A tyrosine lay at the heart of this site on phosphoribosyl-AMP cyclohydrolase from a Candidatus Bathyarchaeota archaeon, offering a nanobody both a ring to lean on and a hydroxyl for hydrogen bonding. All structures and changes in binding described here were computed, not observed in an experiment.

Target sequence: MEKLTLNPEKAKEIAEKLNYRHNGLVVVVAQEAETDKVLMVAFADKEAIEKTLTTGFVHYWSTQRKKLWLKGETSGNYQTLKEIYFDCDLDAVLVKVYQTGGACHLGYKTCFFRKLEDGKLQIVEKKVFGGKSEKPE

Starting nanobody: QVQLVESGGGLVQPGGSLRLSCVASGFTVSFIASNWFRQAPGKEREFVAGVLYVDGSTYYADSVKGRFTVSRDDAKNTVYLQMNSLKPEDTGVYYCKRTRESTLKALWGQGTQVTVSS

Folding the sequences together gives this model.
């Protein structure tokens, strides 16, 4: 599986082209490359974009903790970058990834595991605790 | 078949040190990252330390920061956890989790017991 990376100078160049219109942040949508399943939505600052492009592993900015966050740093559930797309205003990016384990800290492959059906929020995904993840069942 | 084997656990007094090892057996297997977790009796497994191979970044749980160091020896396909200034609350089974480069899937070891007792 081929990981996408750029040299540091090219990564800085690309990161500087983005429009960080939300208090220094862009929106990041993570999608599983093989299935097109949407995994999660989060934010990234310039540094997170640069590190994503140089390492080939997705980094976010945590708005709750106000710090840079390597996806998987405490779970091992890394998102390996395969492709990156930029929206028309350059203020959001789509990262196509291989998701080790699951994206959701609650044990689901996707954070979008609740569906509105019959006026109710129904859980429509199964937990995918791959092996001995950070939360045993 | 690639297997991870942890070693180096044991009984130690508070303030002591241990070095855990996690060796991968089998054909030459490359990893993108290695992580250490621990589980105390009756508690959930928790993250301890990790390393991302591409840039050498290391990550530590707040409870161990400054006392534990993760490192690796790629020639021996081994990752280490140096544990210094050990406390009774560090007691638990320590597991290594390593993510393979070729598949991007994680492997787990069987665990090694660390007991810190006064």
């Amino acid at each position: 599986m081929e990981k996408l990376t750029l040299n540091p100078e090219k990564a800085k160049e690309i990161a500087e082209k983005l429009n960080y219109r939300h208090n220094g942040l862009v929106v990041v949508v993570a999608q599983e490359a093989e299935t097109d399943k949407v995994l999660m939505v989060a934010f990234a600052d310039k540094e997170a974009i640069e590190k994503t492009l140089t390492t080939g592993f997705v980094h976010y900015w945590s708005t709750q903790r106000k710090k840079l966050w390597l996806k998987g740093e405490t779970s091992g559930n890394y998102q390996t970058l395969k492709e990156i797309y930029f929206d028309c205003d350059l203020d959001a990016v789509l990262v196509k990834v291989y998701q080790t384990g699951g994206a959701c800290h609650l044990g689901y492959k996707t954070c979008f595991f609740r569906k509105l059906e019959d006026g109710k929020l129904q859980i429509v995904e199964k937990k995918v605790f791959g092996g001995k993840s950070e939360k045993p069942e | 078949q690639v297997q991870l084997v942890e070693s180096g656990g044991g009984l130690v007094q508070p303030g002591g040190s241990l070095r855990l090892s996690c060796v991968a057996s089998g054909f030459t297997v490359s990893f993108i990252a290695s992580n250490w977790f621990r589980q105390a009796p009756g508690k959930e497994r928790e993250f301890v330390a990790g390393v991302l191979y591409v840039d050498g970044s290391t990550y530590y749980a707040d409870s161990v920061k400054g006392r534990f160091t993760v490192s690796r020896d790629d020639a021996k396909n081994t990752v280490y956890l140096q544990m210094n200034s050990l406390k009774p609350e560090d007691t638990g089974v320590y597991y290594c989790k390593r993510t393979r480069e070729s598949t991007l899937k994680a492997l787990w070891g069987q665990g090694t017991q660390v007991t810190v007792s006064s």

Numbering is sequential along each chain and follows no antibody scheme. In the starting model, the target's Tyr78 touched Ala33 of the binder's CDR1 and hydrogen-bonded to its Asn35. Binder Ile32, Leu52 and Val54 gathered around target Phe57, while framework residues Phe37 and Phe47 met a target loop at Ser75 and Thr74. CDR3 contributed Lys97 and Leu104. Each mutant was compared with the parent sequence, meaning the best design up to that point.

## Mutant 1: I32T and Y59T

Together, I32T and Y59T greatly reduced predicted binding. Binder Ile32 had rested on target Phe57, and Tyr59 on target Leu70 and Glu73. Threonine probably covered these surfaces poorly, but the mutant had no reliable pose, and neither mutation could be blamed individually.

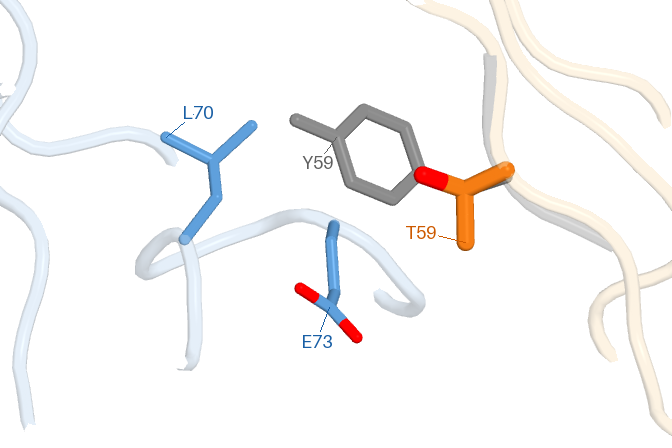
Y59T overlaid on the parent's pose, with the old side chain gray, the new one orange, and target Leu70 and Glu73 blue. These views use one predicted model apiece and draw its polar contacts as dashes; only those that persist from model to model count as bonds in the text.

## Mutant 2: D55H

With D55H, computed binding went down sharply. The binder's aspartate had lain against target Thr55, and the histidine mutant could not be placed with confidence. This part of CDR2 may have needed the smaller side chain or its negative charge.

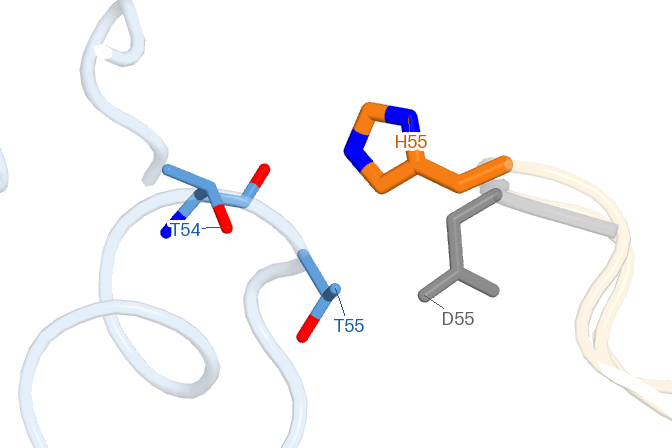
D55H superimposed on the parent's pose, beside target Thr54 and Thr55.

## Mutant 3: V54Y and K97H

The V54Y and K97H mutant badly underperformed in silico. Binder Val54 had fitted against target Thr55 and Phe57, while Lys97 hydrogen-bonded to the backbone of target Ser75. No dependable complex emerged. Tyrosine may have been too bulky, histidine too short, or both.

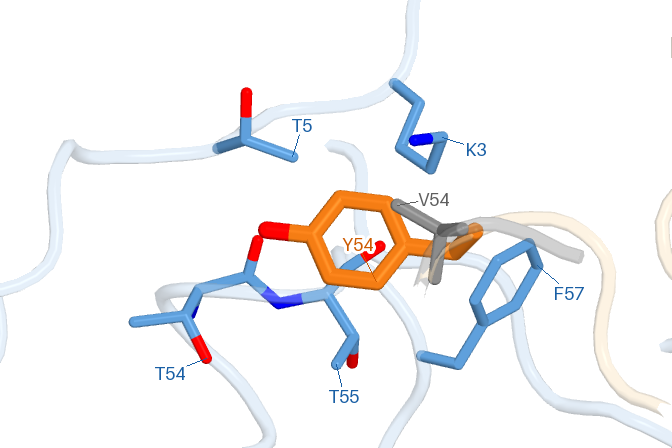
V54Y laid onto the parent's pose, near target Lys3, Thr55 and Phe57.

## Mutant 4: R100L and L104Y

The predicted effect of R100L with L104Y was positive, and both CDR3 mutations entered the parent sequence. Binder position 100 had no lasting contact before or after. Tyr104, like the leucine, lay against target Thr80 and Tyr98 and made a backbone hydrogen bond to target Thr100. An aromatic ring may have suited that strand surface, but the contacts did not reveal which mutation mattered.

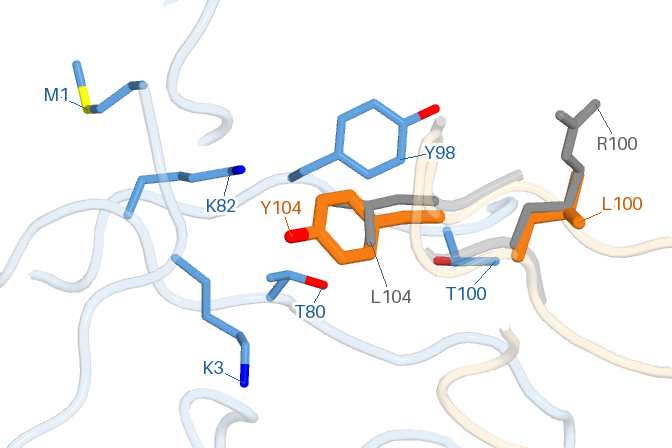
L104Y and R100L, with target residues including Thr80, Tyr98 and Thr100.

## Mutant 5: G56D

G56D improved predicted binding and was carried forward. Neither glycine nor aspartate at this CDR2 position touched the target consistently, so contacts did not explain the gain. Replacing a flexible glycine may have steadied the loop.

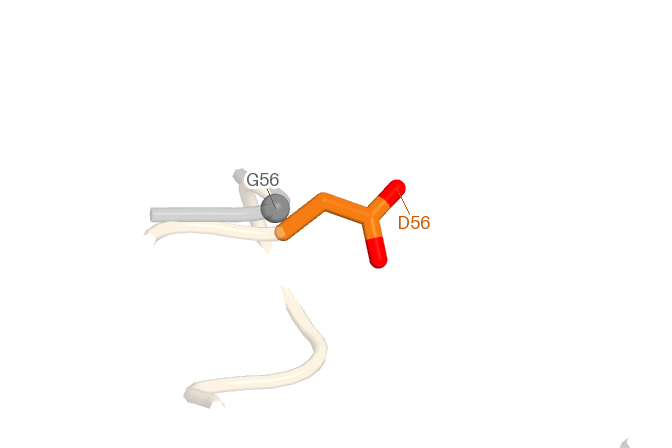
G56D, with no target residue near enough to be drawn.

## Mutant 6: L52A and K105E

Combining L52A and K105E was predicted to be very harmful. Binder Leu52 had bridged target Phe57, Leu70 and Tyr78, whereas Lys105 in CDR3 only grazed target Tyr98. The mutant's placement was uncertain. Alanine plausibly left a gap in the hydrophobic patch, although the charge reversal could also have contributed.

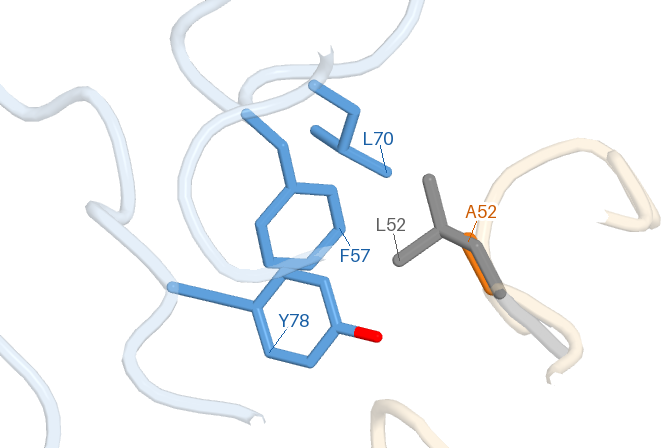
L52A facing target Phe57, Leu70 and Tyr78.

## Mutant 7: I32P

I32P had a strongly negative predicted effect. Proline still touched target Phe57, as isoleucine had, so no lost partner accounted for the result. Its constrained backbone and missing amide hydrogen may have disturbed CDR1.

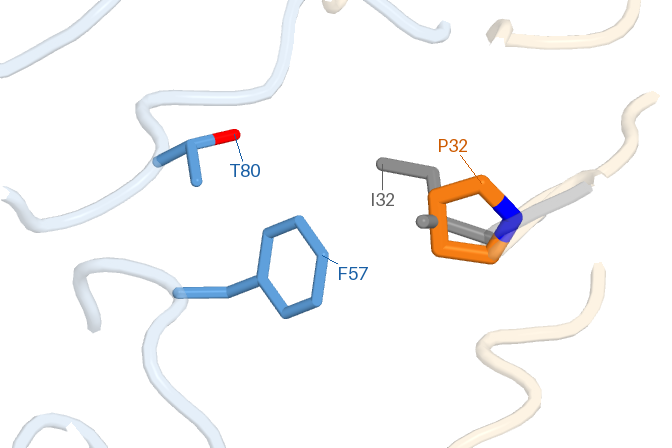
I32P beside target Phe57 and Thr80.

## Mutant 8: L52P

Computed binding fell steeply with L52P. The proline kept leucine's partners, target Phe57, Leu70 and Tyr78, but perhaps filled the space between them less completely or strained CDR2. Having the same neighbours was no guarantee of an equal fit.

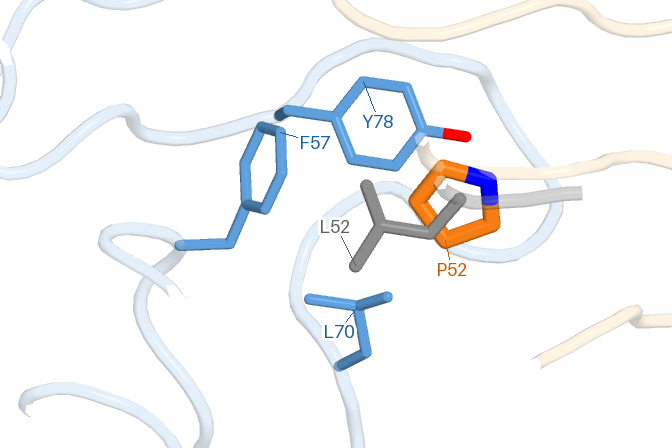
L52P against target Phe57, Leu70 and Tyr78.

## Mutant 9: L52W and A106V

L52W paired with A106V left predicted binding much reduced. Binder Ala106 had only brushed target Thr100, while Leu52 sat within the hydrophobic patch, where tryptophan may have been too large. With no trustworthy pose and a second mutation present, that remained an inference.

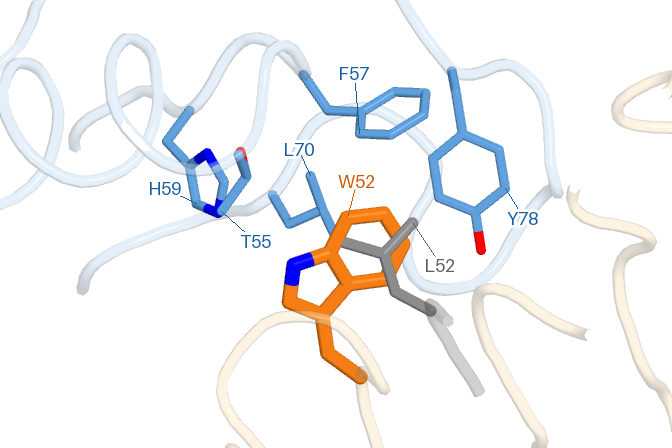
L52W among target Thr55, Phe57, His59, Leu70 and Tyr78.

## Mutant 10: Y104R

Y104R left predicted binding essentially unchanged, and the parent sequence kept tyrosine. Arginine gave up target Tyr98, but touched target Met1 and Thr80, hydrogen-bonded to the latter, and preserved the backbone bond to target Thr100. The new contacts apparently offset the loss.

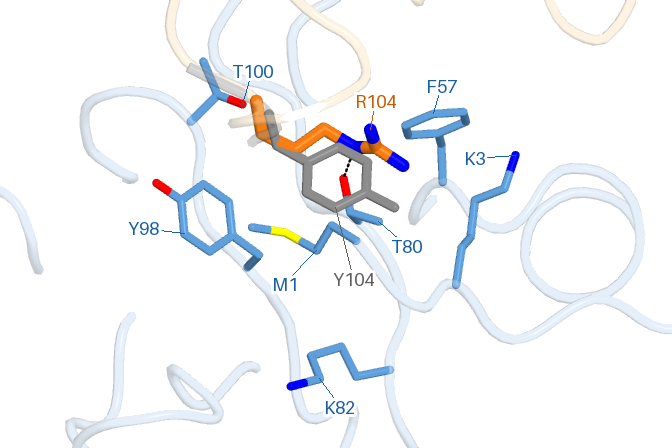
Y104R, with target residues including Met1, Thr80, Tyr98 and Thr100.

## Mutant 11: V51D and Y59R

The mutant bearing V51D and Y59R underperformed by a wide margin in silico. Binder Arg59 formed a salt bridge with target Glu73 but lost tyrosine's contact with target Leu70, and binder Phe47 also parted from Glu73. Position 51 lost its faint contact with target Tyr78. Poorer packing, or a charge replacing a probably inward-facing valine, may have outweighed the salt bridge.

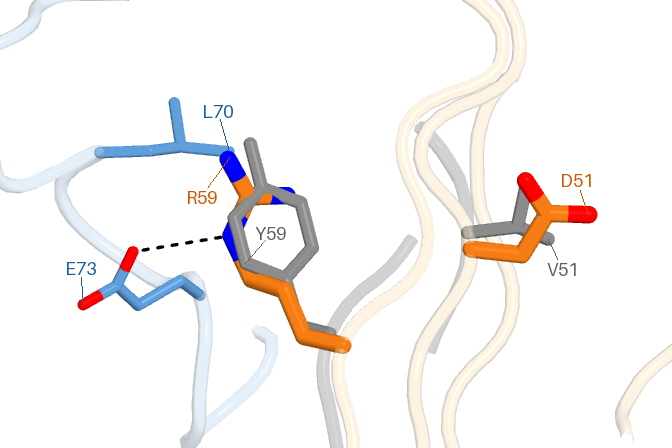
Y59R and V51D, shown with target Leu70 and Glu73.

## Mutant 12: N35R

N35R was predicted to be severely harmful. The binder's asparagine had hydrogen-bonded to target Tyr78, and with arginine no convincing pose was found. A long, charged side chain probably did not fit where a compact amide had sat.

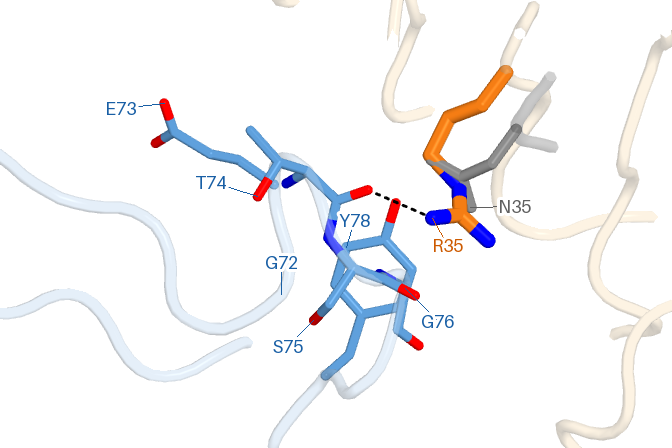
N35R beside target Gly72 through Gly76 and Tyr78.

## Mutant 13: K97R

Computed binding went up with K97R, which joined the parent sequence. Lysine had hydrogen-bonded to the target's Ser75 backbone and Asn77, and formed a salt bridge with its Glu134. Arginine lost the bridge but kept those bonds, and it also settled against target Gly76 and bonded to its backbone. The flat guanidinium group, rich in hydrogen-bond donors, likely suited the loop's carbonyls.

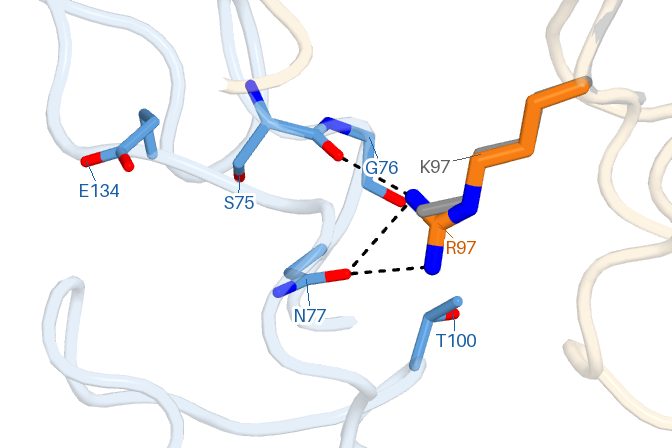
K97R with target Ser75, Gly76, Asn77, Thr100 and Glu134.

## Mutant 14: T103I

T103I was predicted to be harmless but brought no clear gain, so it was not kept. Both side chains at this CDR3 position only skimmed target Met1. A backbone hydrogen bond appeared between binder Ser102 and that methionine, apparently to little effect.

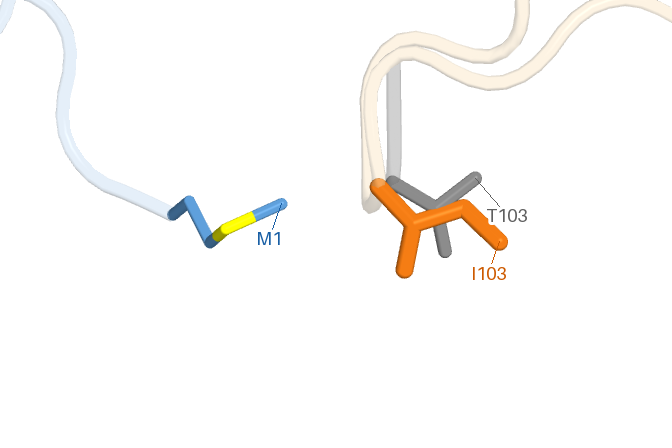
T103I next to target Met1.

## Mutant 15: V54L

Predicted binding was reduced by V54L. Leucine retained target Thr55 and Phe57, but binder Leu52 lost target Leu70, and binder Phe47 lost target Glu73. The larger side chain may have nudged the interface out of place, a cost that new CDR3 contacts with target Met1 and Thr100 did not seem to repay.

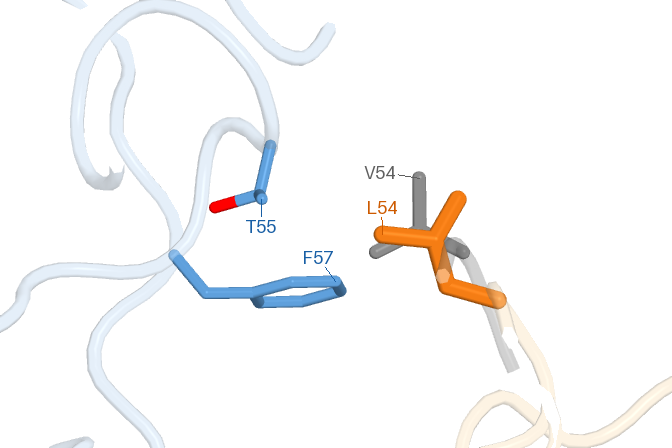
V54L against target Thr55 and Phe57.

## Mutant 16: Y104L and A106Y

For Y104L with A106Y, the predicted effect was strongly negative. Binder Tyr106 hydrogen-bonded to target Thr100 and the Gly76 backbone, but position 104 lost its bonds to target Met1 and Thr100. The nanobody shifted, pulling its Phe37 off target Ser75 and breaking its Arg97 bonds to target Ser75 and Asn77. The new contacts seemingly displaced more valuable ones.

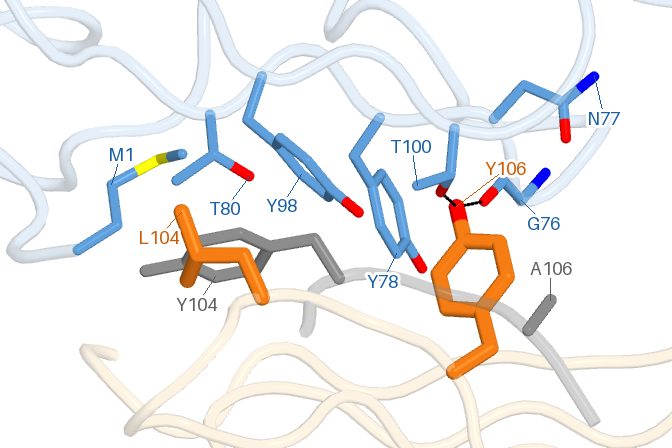
Y104L and A106Y, with target residues including Met1, Gly76, Tyr98 and Thr100.

## Mutant 17: T99L

T99L underperformed the parent sequence in silico. In CDR3, threonine had lightly touched target Gly76, Tyr78 and Thr100, and leucine pressed more firmly on the latter two. However, binder Tyr104 traded packing on target Met1 for target Lys3 and lost its backbone bond to Thr100, suggesting that the added bulk displaced the loop.

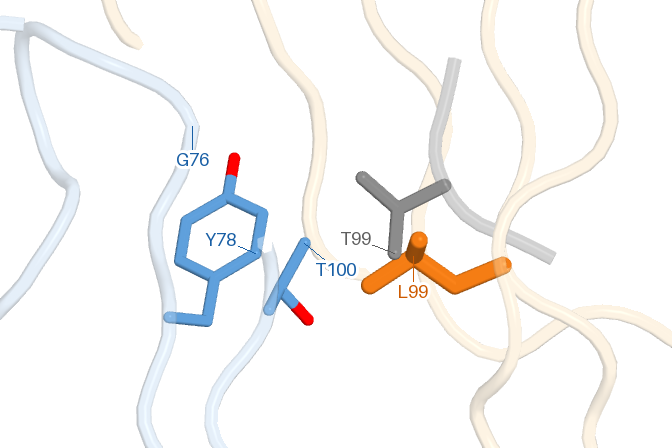
T99L near target Gly76, Tyr78 and Thr100.

## Mutant 18: N35H and R97P

N35H and R97P together sent computed binding far down. Binder His35 kept the hydrogen bond to target Tyr78 and added others to the backbone of target Gly72 and Glu73. Pro97, however, lost all of arginine's contacts with target Ser75, Gly76 and Asn77. That loss was the likelier cause, though histidine was never tested alone.

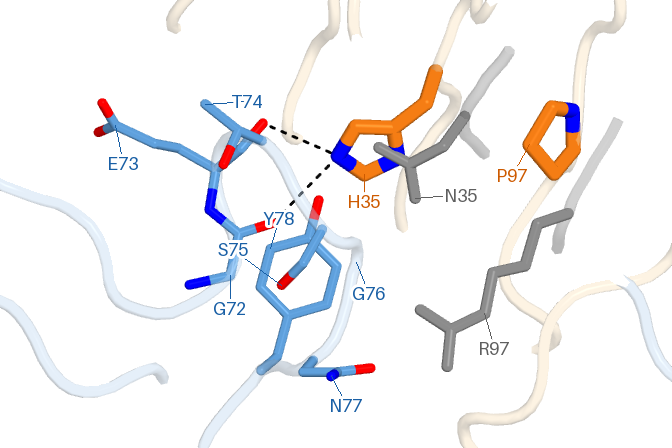
N35H and R97P along target Gly72 through Tyr78.

## The resulting design

The best design carried G56D, K97R, R100L and L104Y. It far outperformed the starting nanobody in silico, and its interface was predicted with confidence.

Final sequence: QVQLVESGGGLVQPGGSLRLSCVASGFTVSFIASNWFRQAPGKEREFVAGVLYVDDSTYYADSVKGRFTVSRDDAKNTVYLQMNSLKPEDTGVYYCRRTLESTYKALWGQGTQVTVSS

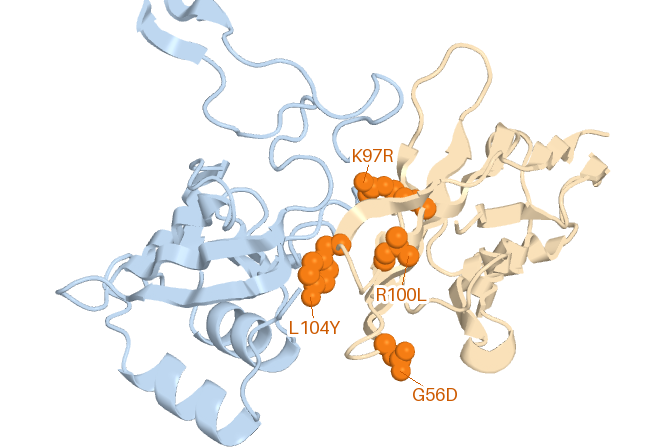
The whole final complex, with the target pale blue, the binder pale orange, and side chains that differ from the start as orange spheres.

The predictions favored closely sized nonpolar side chains over the target's Phe57, Leu70 and Tyr78. Binder Ile32, Ala33, Leu52 and Val54 supplied these, helped by the ring of Tyr59, while the compact Asn35 hydrogen-bonded to target Tyr78. Along the target loop from Glu73 to Asn77, binder Phe37 and Phe47 provided packing, and position 97 fared best as arginine, a long donor able to reach the backbone. At binder position 104, tyrosine and arginine served about equally, both keeping the backbone bond to target Thr100. In CDR2, aspartate was preferred to histidine at 55 and to glycine at 56.

The predictions argued against proline at binder positions 32 and 52 and against bulkier replacements at 35, 54 and 99. They also disfavored gaining a salt bridge or hydrogen bond at the expense of the packing on the target's hydrophobic patch or the bonds to its loop backbone.